The surface to be covered on EspC, an excreted virulence factor of Actinoplanes consettensis, is mostly helical. It presents a long stretch of leucines and other hydrophobic side chains, bordered by acidic and polar ones. A 63-residue minibinder lies against it, using its second and third helices.

The target sequence: MSDRGVAGSLYDIWHAGSVLMPQLSGQVRDAWSSLARTEYDDLVTFDRPYDVFGSATVELQQEIAQLRYALEATLEEMYENVDLIGDALVTTADSYQNVDTGAYEMFDKMRLPADEKFPQ

The starting binder, our first lead: MSFEEIAKLAKSSKSDEDLREFARSSLKLLEEGDDLFDKISLAIEFAKLYIDAIKKYRKKKKK

The predicted pose of the binder on its target:
Amino acid sequence: MSDRGVAGSLYDIWHAGSVLMPQLSGQVRDAWSSLARTEYDDLVTFDRPYDVFGSATVELQQEIAQLRYALEATLEEMYENVDLIGDALVTTADSYQNVDTGAYEMFDKMRLPADEKFPQ
Amino acid sequence: MSFEEIAKLAKSSKSDEDLREFARSSLKLLEEGDDLFDKISLAIEFAKLYIDAIKKYRKKKKK
């Protein structure tokens, strides 16, 4: 595999880690934020006197709260884990400097915005 | 219950029991997923469904 072929693969790994994973974790964080904004309204909606509305209202409140907490916890874990995966991908690409300096230098030029100002 | 069936349930919820079934089915489907990316897609869609379902329920209860 040529240095340019290896550099292209490193760029794909780096791009996944530095661009695509943060975009994905951003989408997850946006979903989390949307859910969090409704938390107070949900608590008020389902916080009703038992004896006026019966036992079905209490069970509904508990099940909806359980789902909400599971969603919040899942989304938070996800955007944290996606960010960690992104960091690991970037680290993997950067560590290739120790394996093939020629391919790494070519990859490094492909990714830096300061180099892109027409270094052609 | 599949995600598509749960989505139909959320959109057509007519009673407290329908909303309870939505919550229980959603939790079960979320717990069955082991793949991070499958869980991410599912969780984002459930958050949207949750928000919409609660808005509809709240509007019904204002009357």
């Amino acid at each position: 595999m040529s240095d340019r072929g290896v550099a292209g693969s490193l760029y794909d790994i780096w791009h996944a880690g530095s661009v695509l994973m943060p975009q994905l974790s951003g989408q997850v964080r946006d979903a989390w934020s949307s859910l969090a904004r409704t938390e107070y309204d949900d608590l008020v909606t389902f916080d009703r006197p038992y004896d006026v509305f019966g036992s079905a209202t209490v069970e509904l409140q508990q099940e909806i709260a359980q789902l909400r907490y599971a969603l919040e916890a899942t989304l938070e874990e996800m955007y944290e884990n996606v960010d960690l995966i992104g960091d690991a991908l970037v680290t993997t690409a950067d560590s290739y400097q120790n394996v093939d300096t020629g391919a790494y230098e070519m990859f490094d030029k492909m990714r830096l915005p300061a180099d892109e100002k027409f270094p052609q | 219950m599949s995600f598509e069936e749960i989505a139909k349930l959320a959109k057509s919820s007519k009673s407290d029991e329908d909303l309870r079934e939505f919550a229980r089915s959603s939790l079960k489907l979320l717990e069955e997923g082991d793949d991070l990316f499958d869980k991410i897609s599912l969780a984002i869609e459930f958050a949207k469904l949750y928000i919409d379902a609660i808005k509809k329920y709240r509007k019904k209860k204002k009357k």

Every structure and outcome here comes from computational prediction, and none from an experiment.

Does S26R/I40A/A43V/Y50H improve predicted binding? In the binder, Ser26 touches the target's Leu67, Ile40 its Leu24 and Met78, and Ala43 its Leu75 and Met78. Binder Tyr50 nestles among target Leu35, Ile64, Leu67, Arg68 and Leu71 and hydrogen-bonds to Asp42.

Result: No, a predicted regression, with no reliable placement on the target. Shrinking the side chains at 40 and 50 may leave hydrophobic surface uncovered, but four simultaneous substitutions prevent us from blaming any one.

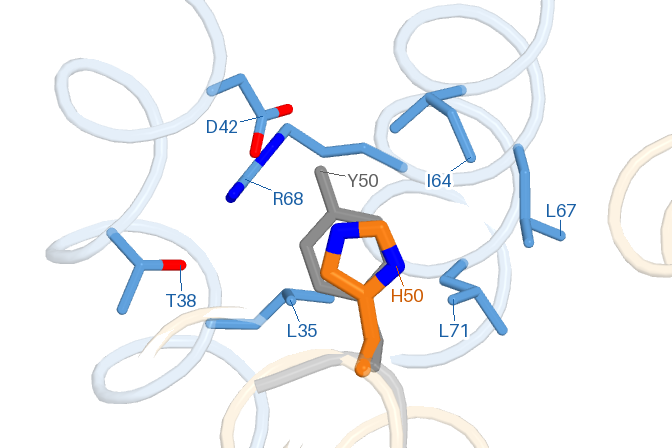
Y50H near target Leu35, Asp42, Leu67 and Leu71, with the old side chain gray, the new one orange and target residues blue. These views use one predicted model apiece and draw its polar contacts as dashes; a bond that most other predictions lack is treated as absent in the text.

What is the effect of D16Y on predicted affinity? Asp16, on the binder's second helix, rests against target Leu60.

Result: No discernible effect is predicted, and the lead stays. Tyrosine meets the same leucine. Elsewhere, binder Lys61 gains a hydrogen bond to the backbone of target Val44 while some packing is lost, so gains and losses may cancel.

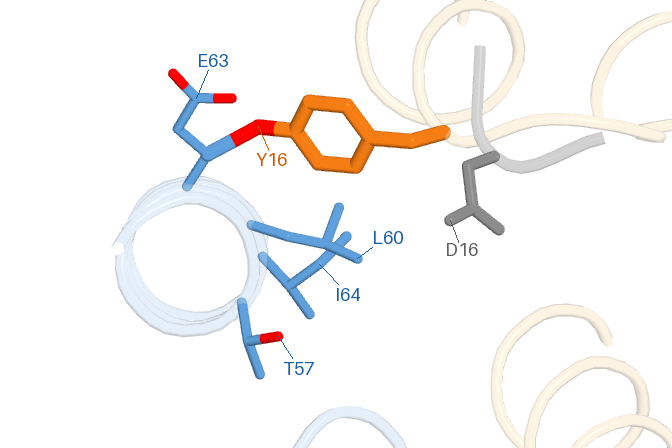
D16Y beside target Thr57, Leu60, Glu63 and Ile64.

Is F22A predicted to be enhancing, neutral or detrimental? The binder's Phe22 lies against target Leu67.

Result: Detrimental in the prediction, which finds no convincing binding arrangement. Alanine's methyl group probably cannot replace a ring that covers the leucine and may also support the binder's own fold.

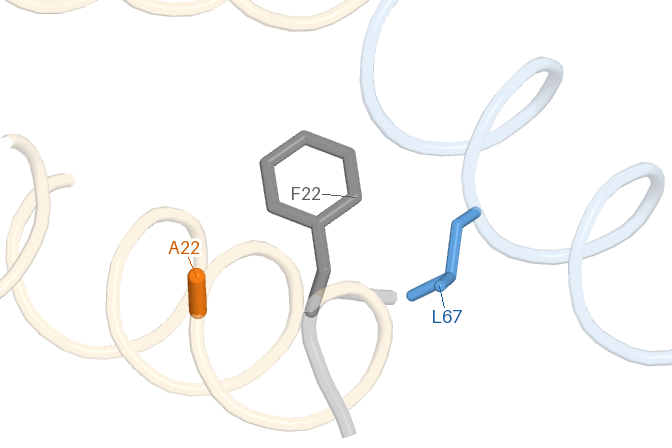
F22A beside target Leu67.

Does I54L improve modelled binding? Ile54, on the binder's third helix, contacts target Phe46 and Ile64.

Result: Yes, a large predicted improvement, and this mutant becomes the current lead. Leu54 keeps Phe46 but gives up Ile64, so the contacts do not explain the gain. Leucine branches farther from the backbone and generally suits a helix better, which may let this segment settle more comfortably.

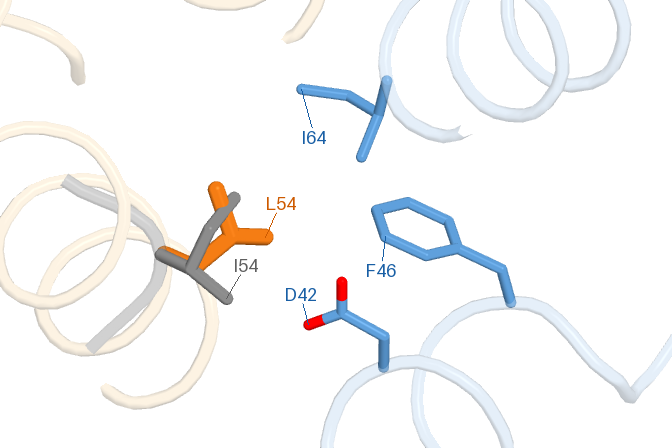
I54L with target Asp42, Phe46 and Ile64.

How does R20K/K39F/I40S/L54V affect computed affinity? Binder Arg20 forms salt bridges with target Glu59 and Glu63 and touches Leu60. Binder Lys39 grazes target Met78, Ile40 contacts Leu24 and Met78, and Leu54 meets the target's Phe46.

Result: Predicted affinity decreases sharply, and the complex cannot be modelled with confidence. Serine puts a small polar group against hydrophobic residues, valine restores branching next to the backbone, and lysine lacks arginine's broad charged head. Any of these could contribute.

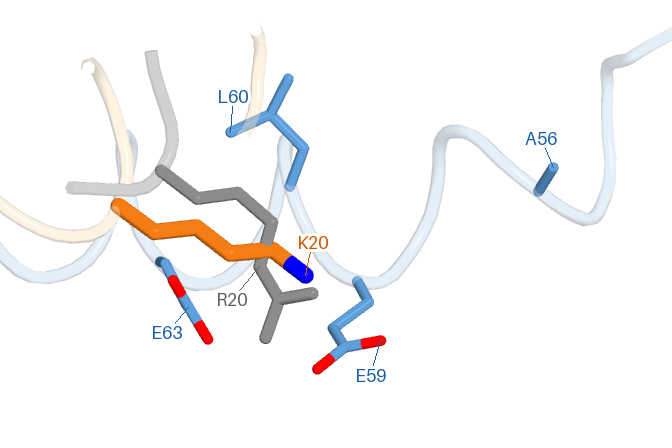
R20K near target Glu59, Leu60 and Glu63.

How should we classify D16Q/L19F/F22L/A23G? All four sit on the binder's second helix, where Asp16 touches target Leu60, Leu19 touches Leu60 and Ile64, Phe22 touches Leu67, and Ala23 touches Glu63.

Result: Strongly detrimental, as predicted, with no dependable pose. Glycine tends to loosen a helix, and moving aromatic bulk from 22 to 19 may spoil the fit, though neither idea is tested separately.

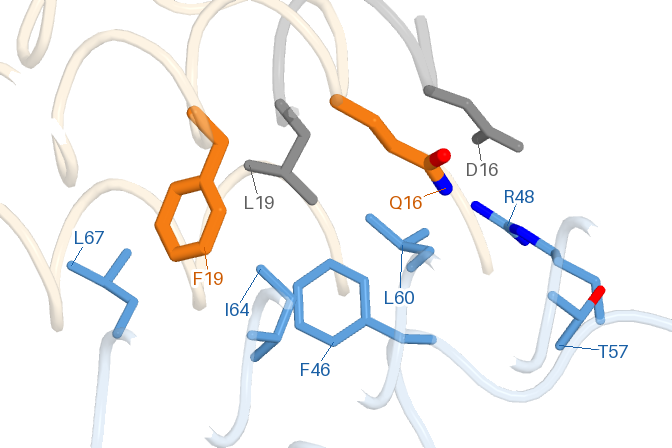
D16Q and L19F near target Phe46, Leu60, Ile64 and Leu67.

Is R58Q an improvement in predicted binding? The binder's Arg58 makes a salt bridge with target Asp41 and also leans on Thr45.

Result: No, a large predicted regression. Gln58 touches and hydrogen-bonds to Thr45 but loses Asp41. In this lead, a neutral hydrogen bond appears to be poor compensation for the charge pair.

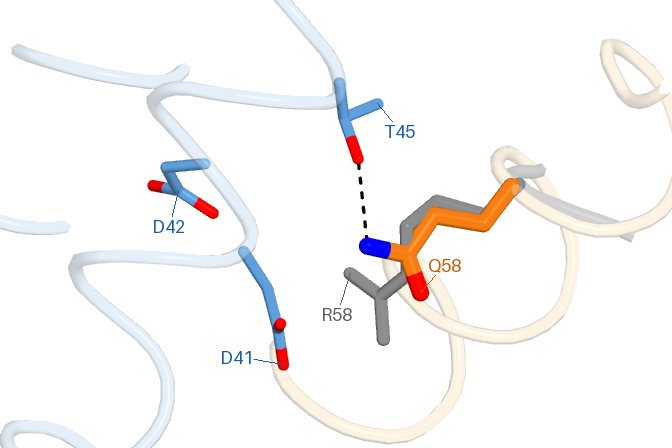
R58Q with target Asp41, Asp42 and Thr45.

What does F22L/L36E/Y50F/L54Y do to modelled affinity? Binder Phe22, Leu36 and Leu54 contact target Leu67, Met78 and Phe46, respectively. Binder Tyr50 fills its leucine-rich site and now hydrogen-bonds to both Asp42 and Arg68 of the target.

Result: Predicted affinity falls steeply, and no trustworthy complex emerges. The mutant removes the hydroxyl behind those hydrogen bonds, places a charge by the methionine and enlarges position 54. Their separate costs remain unknown.

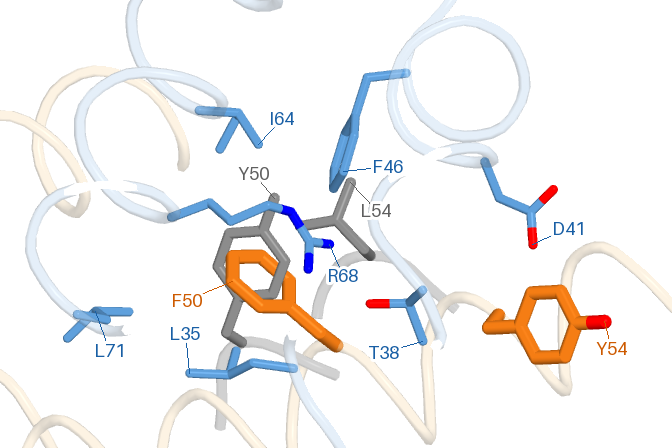
Y50F and L54Y among target Leu35, Asp41, Phe46, Arg68 and Leu71.

Does the prediction class Y57F as enhancing, neutral or detrimental? Binder Tyr57 lies against target Thr45, Phe46 and Leu60.

Result: Enhancing in the model, so Y57F joins I54L in the current lead. Phe57 only brushes target Thr45 and Arg48, but other contacts shift. Binder Asp16 gains a salt bridge to target Arg48, and binder Leu19 and Ala23 reach target Phe46 and Ile64, while some packing elsewhere disappears. Dropping the hydroxyl may allow a better seating overall.

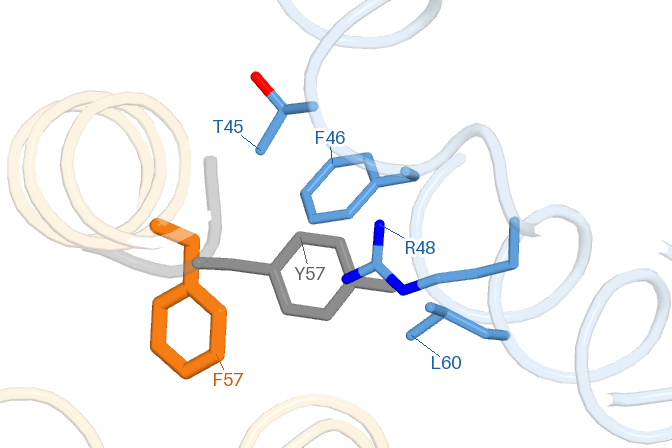
Y57F with target Thr45, Phe46, Arg48 and Leu60.

Does K39A improve computed binding? Lys39, on the binder's third helix, makes only glancing contact with target Thr74 and Met78.

Result: No, a large predicted regression, leaving the binder without a credible placement. Such light contacts do not explain it. Lysine's charge might matter beside an acidic target, or its long chain might help organize the binder.

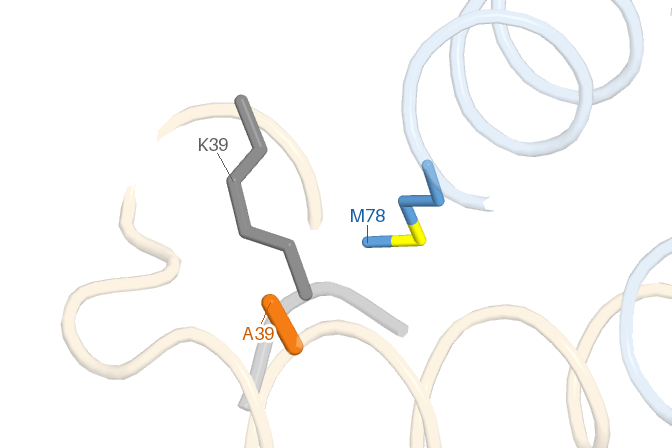
K39A beside target Met78.

How does predicted affinity respond to L36E? The binder's Leu36 sits against target Met78.

Result: Predicted affinity decreases greatly. Glu36 leaves Met78 and only skims target Asn81, while packing rearranges elsewhere. A carboxylate is costly to remove from water, so it is probably a poor partner for this hydrophobic patch.

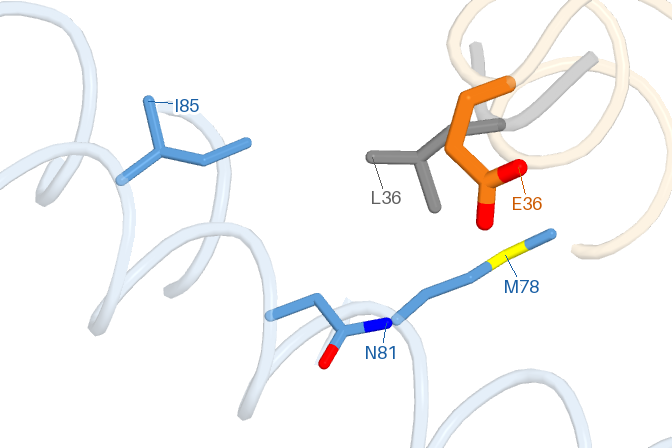
L36E near target Met78, Asn81 and Ile85.

Which class does F37H fall into? Binder Phe37 contacts target Leu24.

Result: Strongly detrimental, according to the prediction. His37 holds no consistent contact with the target, and binder Ala43 loses target Thr74. The smaller, more polar ring seems unable to stand in for phenylalanine against a leucine.

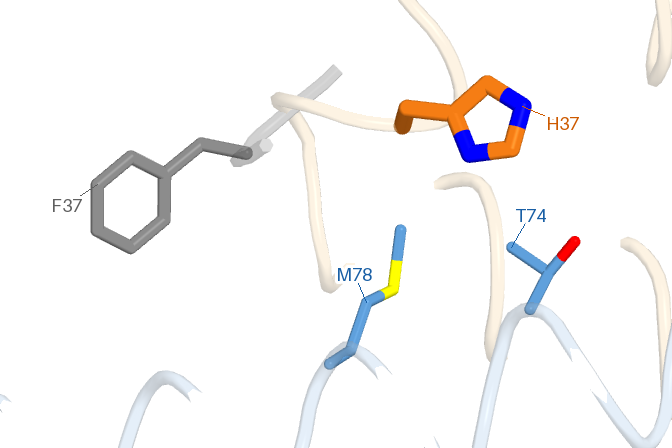
F37H with target Thr74 and Met78, the old binder superimposed on the new pose.

Is binding expected to improve with R24Y? Arg24, on the binder's second helix, lies against target Glu63 and forms a salt bridge with it.

Result: No, a large predicted regression, and the binder's position becomes uncertain. Tyrosine offers bulk and a hydroxyl but no positive charge, which is likely what this acidic border rewards.

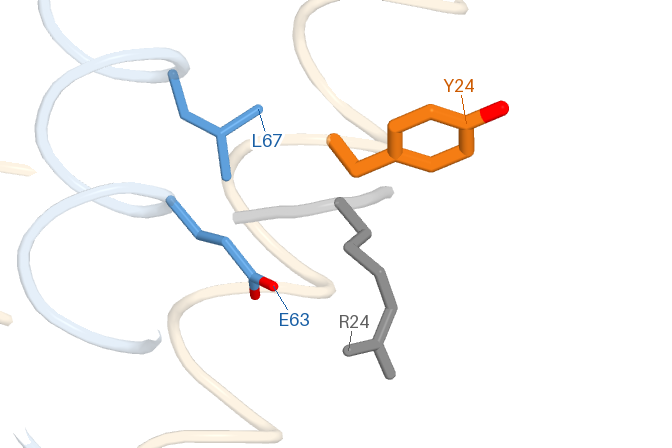
R24Y with target Glu63 and Leu67.

What effect does F57S have on computed affinity? The binder's Phe57 lightly touches target Thr45 and Arg48.

Result: Predicted affinity decreases. Ser57 grazes target Thr45 and Phe46. Farther away, binder Leu27 gains target Gln66 and Leu67, but binder Leu36 loses Met78 and Ala43 loses Thr74. Since phenylalanine outperforms both tyrosine and serine, the position seems to prefer a wholly nonpolar side chain.

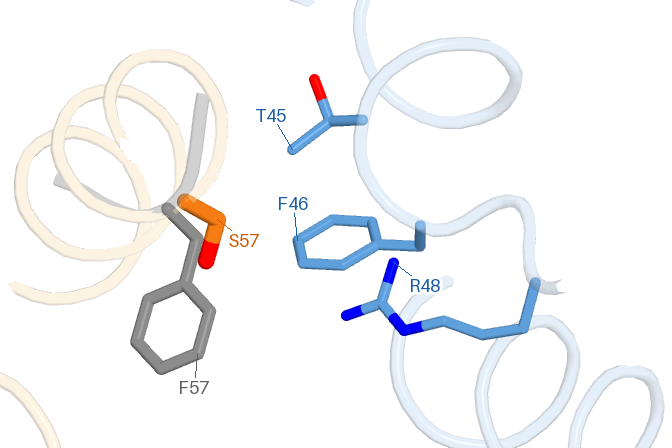
F57S with target Thr45, Phe46 and Arg48.

Is Y50I enhancing, neutral or detrimental in the model? Binder Tyr50 contacts target Leu35, Ile64, Leu67, Arg68 and Leu71, and hydrogen-bonds to Asp42.

Result: Strongly detrimental in the prediction, with no well-defined complex. Here position 50 changes alone, and hydrophobicity is evidently not enough. Isoleucine lacks both the ring's reach and its polar tip. The earlier mutants carrying histidine or phenylalanine here are consistent with a need for both, although they had other substitutions.

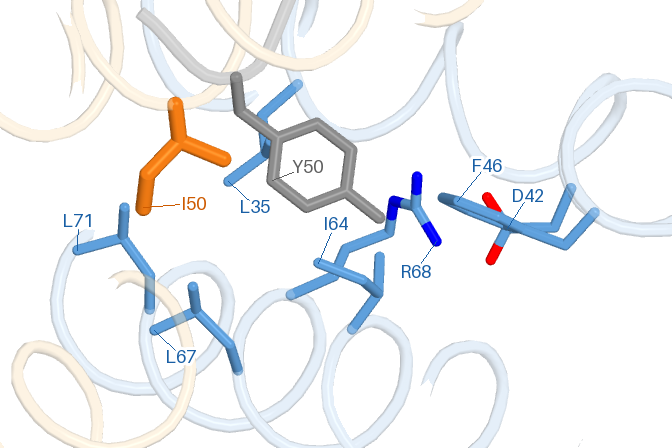
Y50I among target Leu35, Asp42, Ile64, Leu67, Arg68 and Leu71.

Does F46Y represent an improvement in predicted binding? The binder's own Phe46, on its third helix, rests on target Leu71.

Result: No, a large predicted regression, and no pose can be trusted. The only addition is a hydroxyl, which may be crowded or buried without a hydrogen-bond partner. A group that suits one aromatic site need not suit its neighbour.

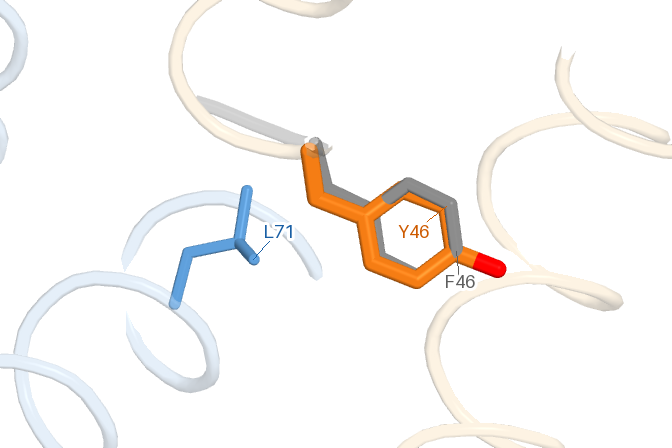
F46Y beside target Leu71.

How does S2K/L36F/I40M/R58Q change modelled affinity? Binder Ser2 lies in a loop with no lasting target contact. Binder Leu36 touches target Met78, Ile40 touches Leu24 and Met78, and Arg58 forms a salt bridge with Asp41.

Result: Predicted affinity increases, and all four substitutions enter the current lead. Phe36 keeps Met78 and extends to target Asn81 and Val82. Met40 keeps its partners and adds target Val28, which binder Ile44 relinquishes. Gln58 hydrogen-bonds to Asp41 and touches Thr45, while Lys2 still makes no steady contact.

Broader hydrophobic coverage is a plausible cause, but no substitution can be credited individually. Recall that R58Q alone did badly in an earlier lead, where glutamine missed Asp41. It may work better in this setting, or its cost may simply be outweighed.

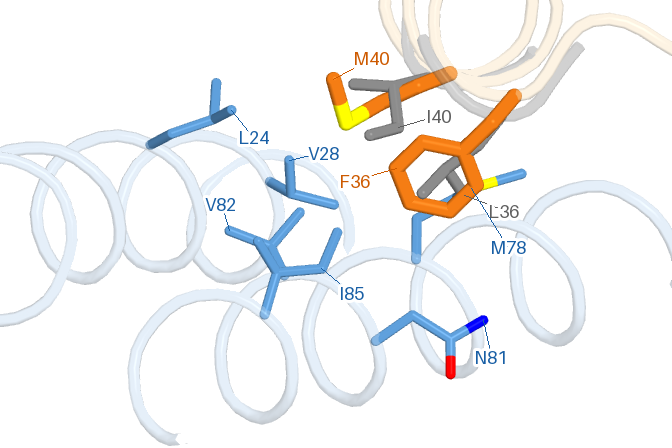
I40M and L36F with target Leu24, Val28, Met78, Asn81 and Val82.

Where does the prediction place D18E: enhancing, neutral or detrimental? Asp18, on the binder's second helix, has no persistent contact with the target.

Result: Neutral in the prediction, so the lead is unchanged. Glu18 also stays clear of the target, although neighbouring binder Leu19 gains target Ile64. Little change is what we might expect from keeping the same charge outside the interface.

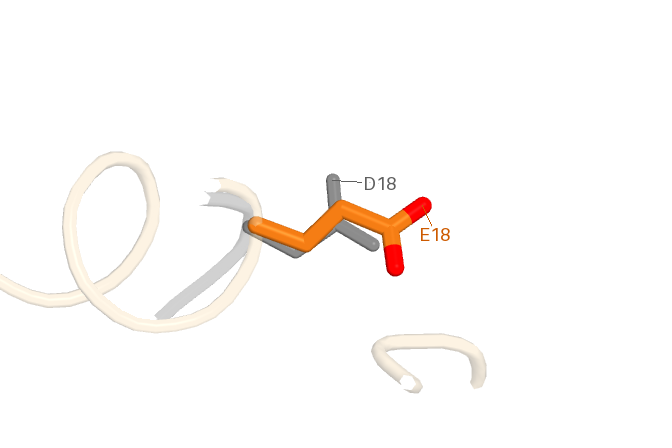
D18E, with no target residue near enough to be drawn.

The best design overall therefore carries S2K/L36F/I40M/I54L/Y57F/R58Q. It is predicted to bind far better than the starting design, and its interface is modelled with confidence.

Its sequence: MKFEEIAKLAKSSKSDEDLREFARSSLKLLEEGDDFFDKMSLAIEFAKLYIDALKKFQKKKKK

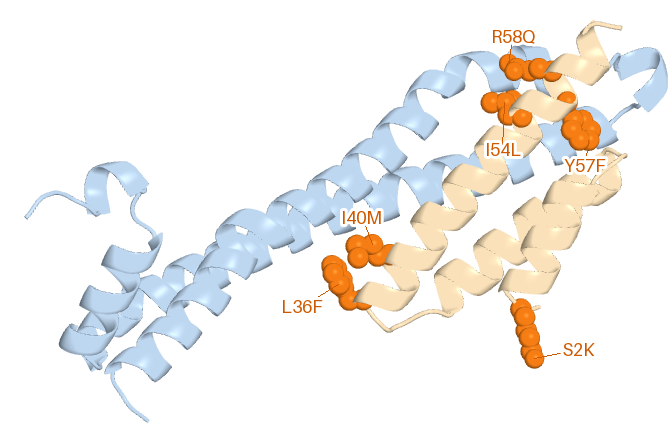
The whole final complex, with the target pale blue, the binder pale orange and side chains that differ from the start as orange spheres.

What, then, does this target want from a binder? At the centre, the predictions favor tyrosine at binder position 50, its ring among the target's leucines and its hydroxyl toward target Asp42 and Arg68. They favor phenylalanines at binder 22 and 46, over target Leu67 and Leu71. Phenylalanine also beats histidine at binder 37, though it shows no steady contact in the final model. Near target Thr45 and Phe46, they favor leucine at binder 54 and phenylalanine at 57. The patch around target Met78 appears to suit large hydrophobic side chains at binder 36 and 40, with phenylalanine and methionine supported only as part of a group.

Along the acidic border, the predictions favor keeping binder Arg24 against target Glu63, and probably Arg20 against Glu59 and Glu63. Binder position 58 seems to need a polar side chain that reaches target Asp41, and binder Lys39 is worth retaining despite its modest contacts. Binder positions 16 and 18 tolerate the single substitutions tried. The changes to avoid, on these predictions, are shrinking the aromatic side chains, putting an acid beside target Met78, adding a hydroxyl at binder 46 or 57, and giving up a salt bridge with nothing to replace it.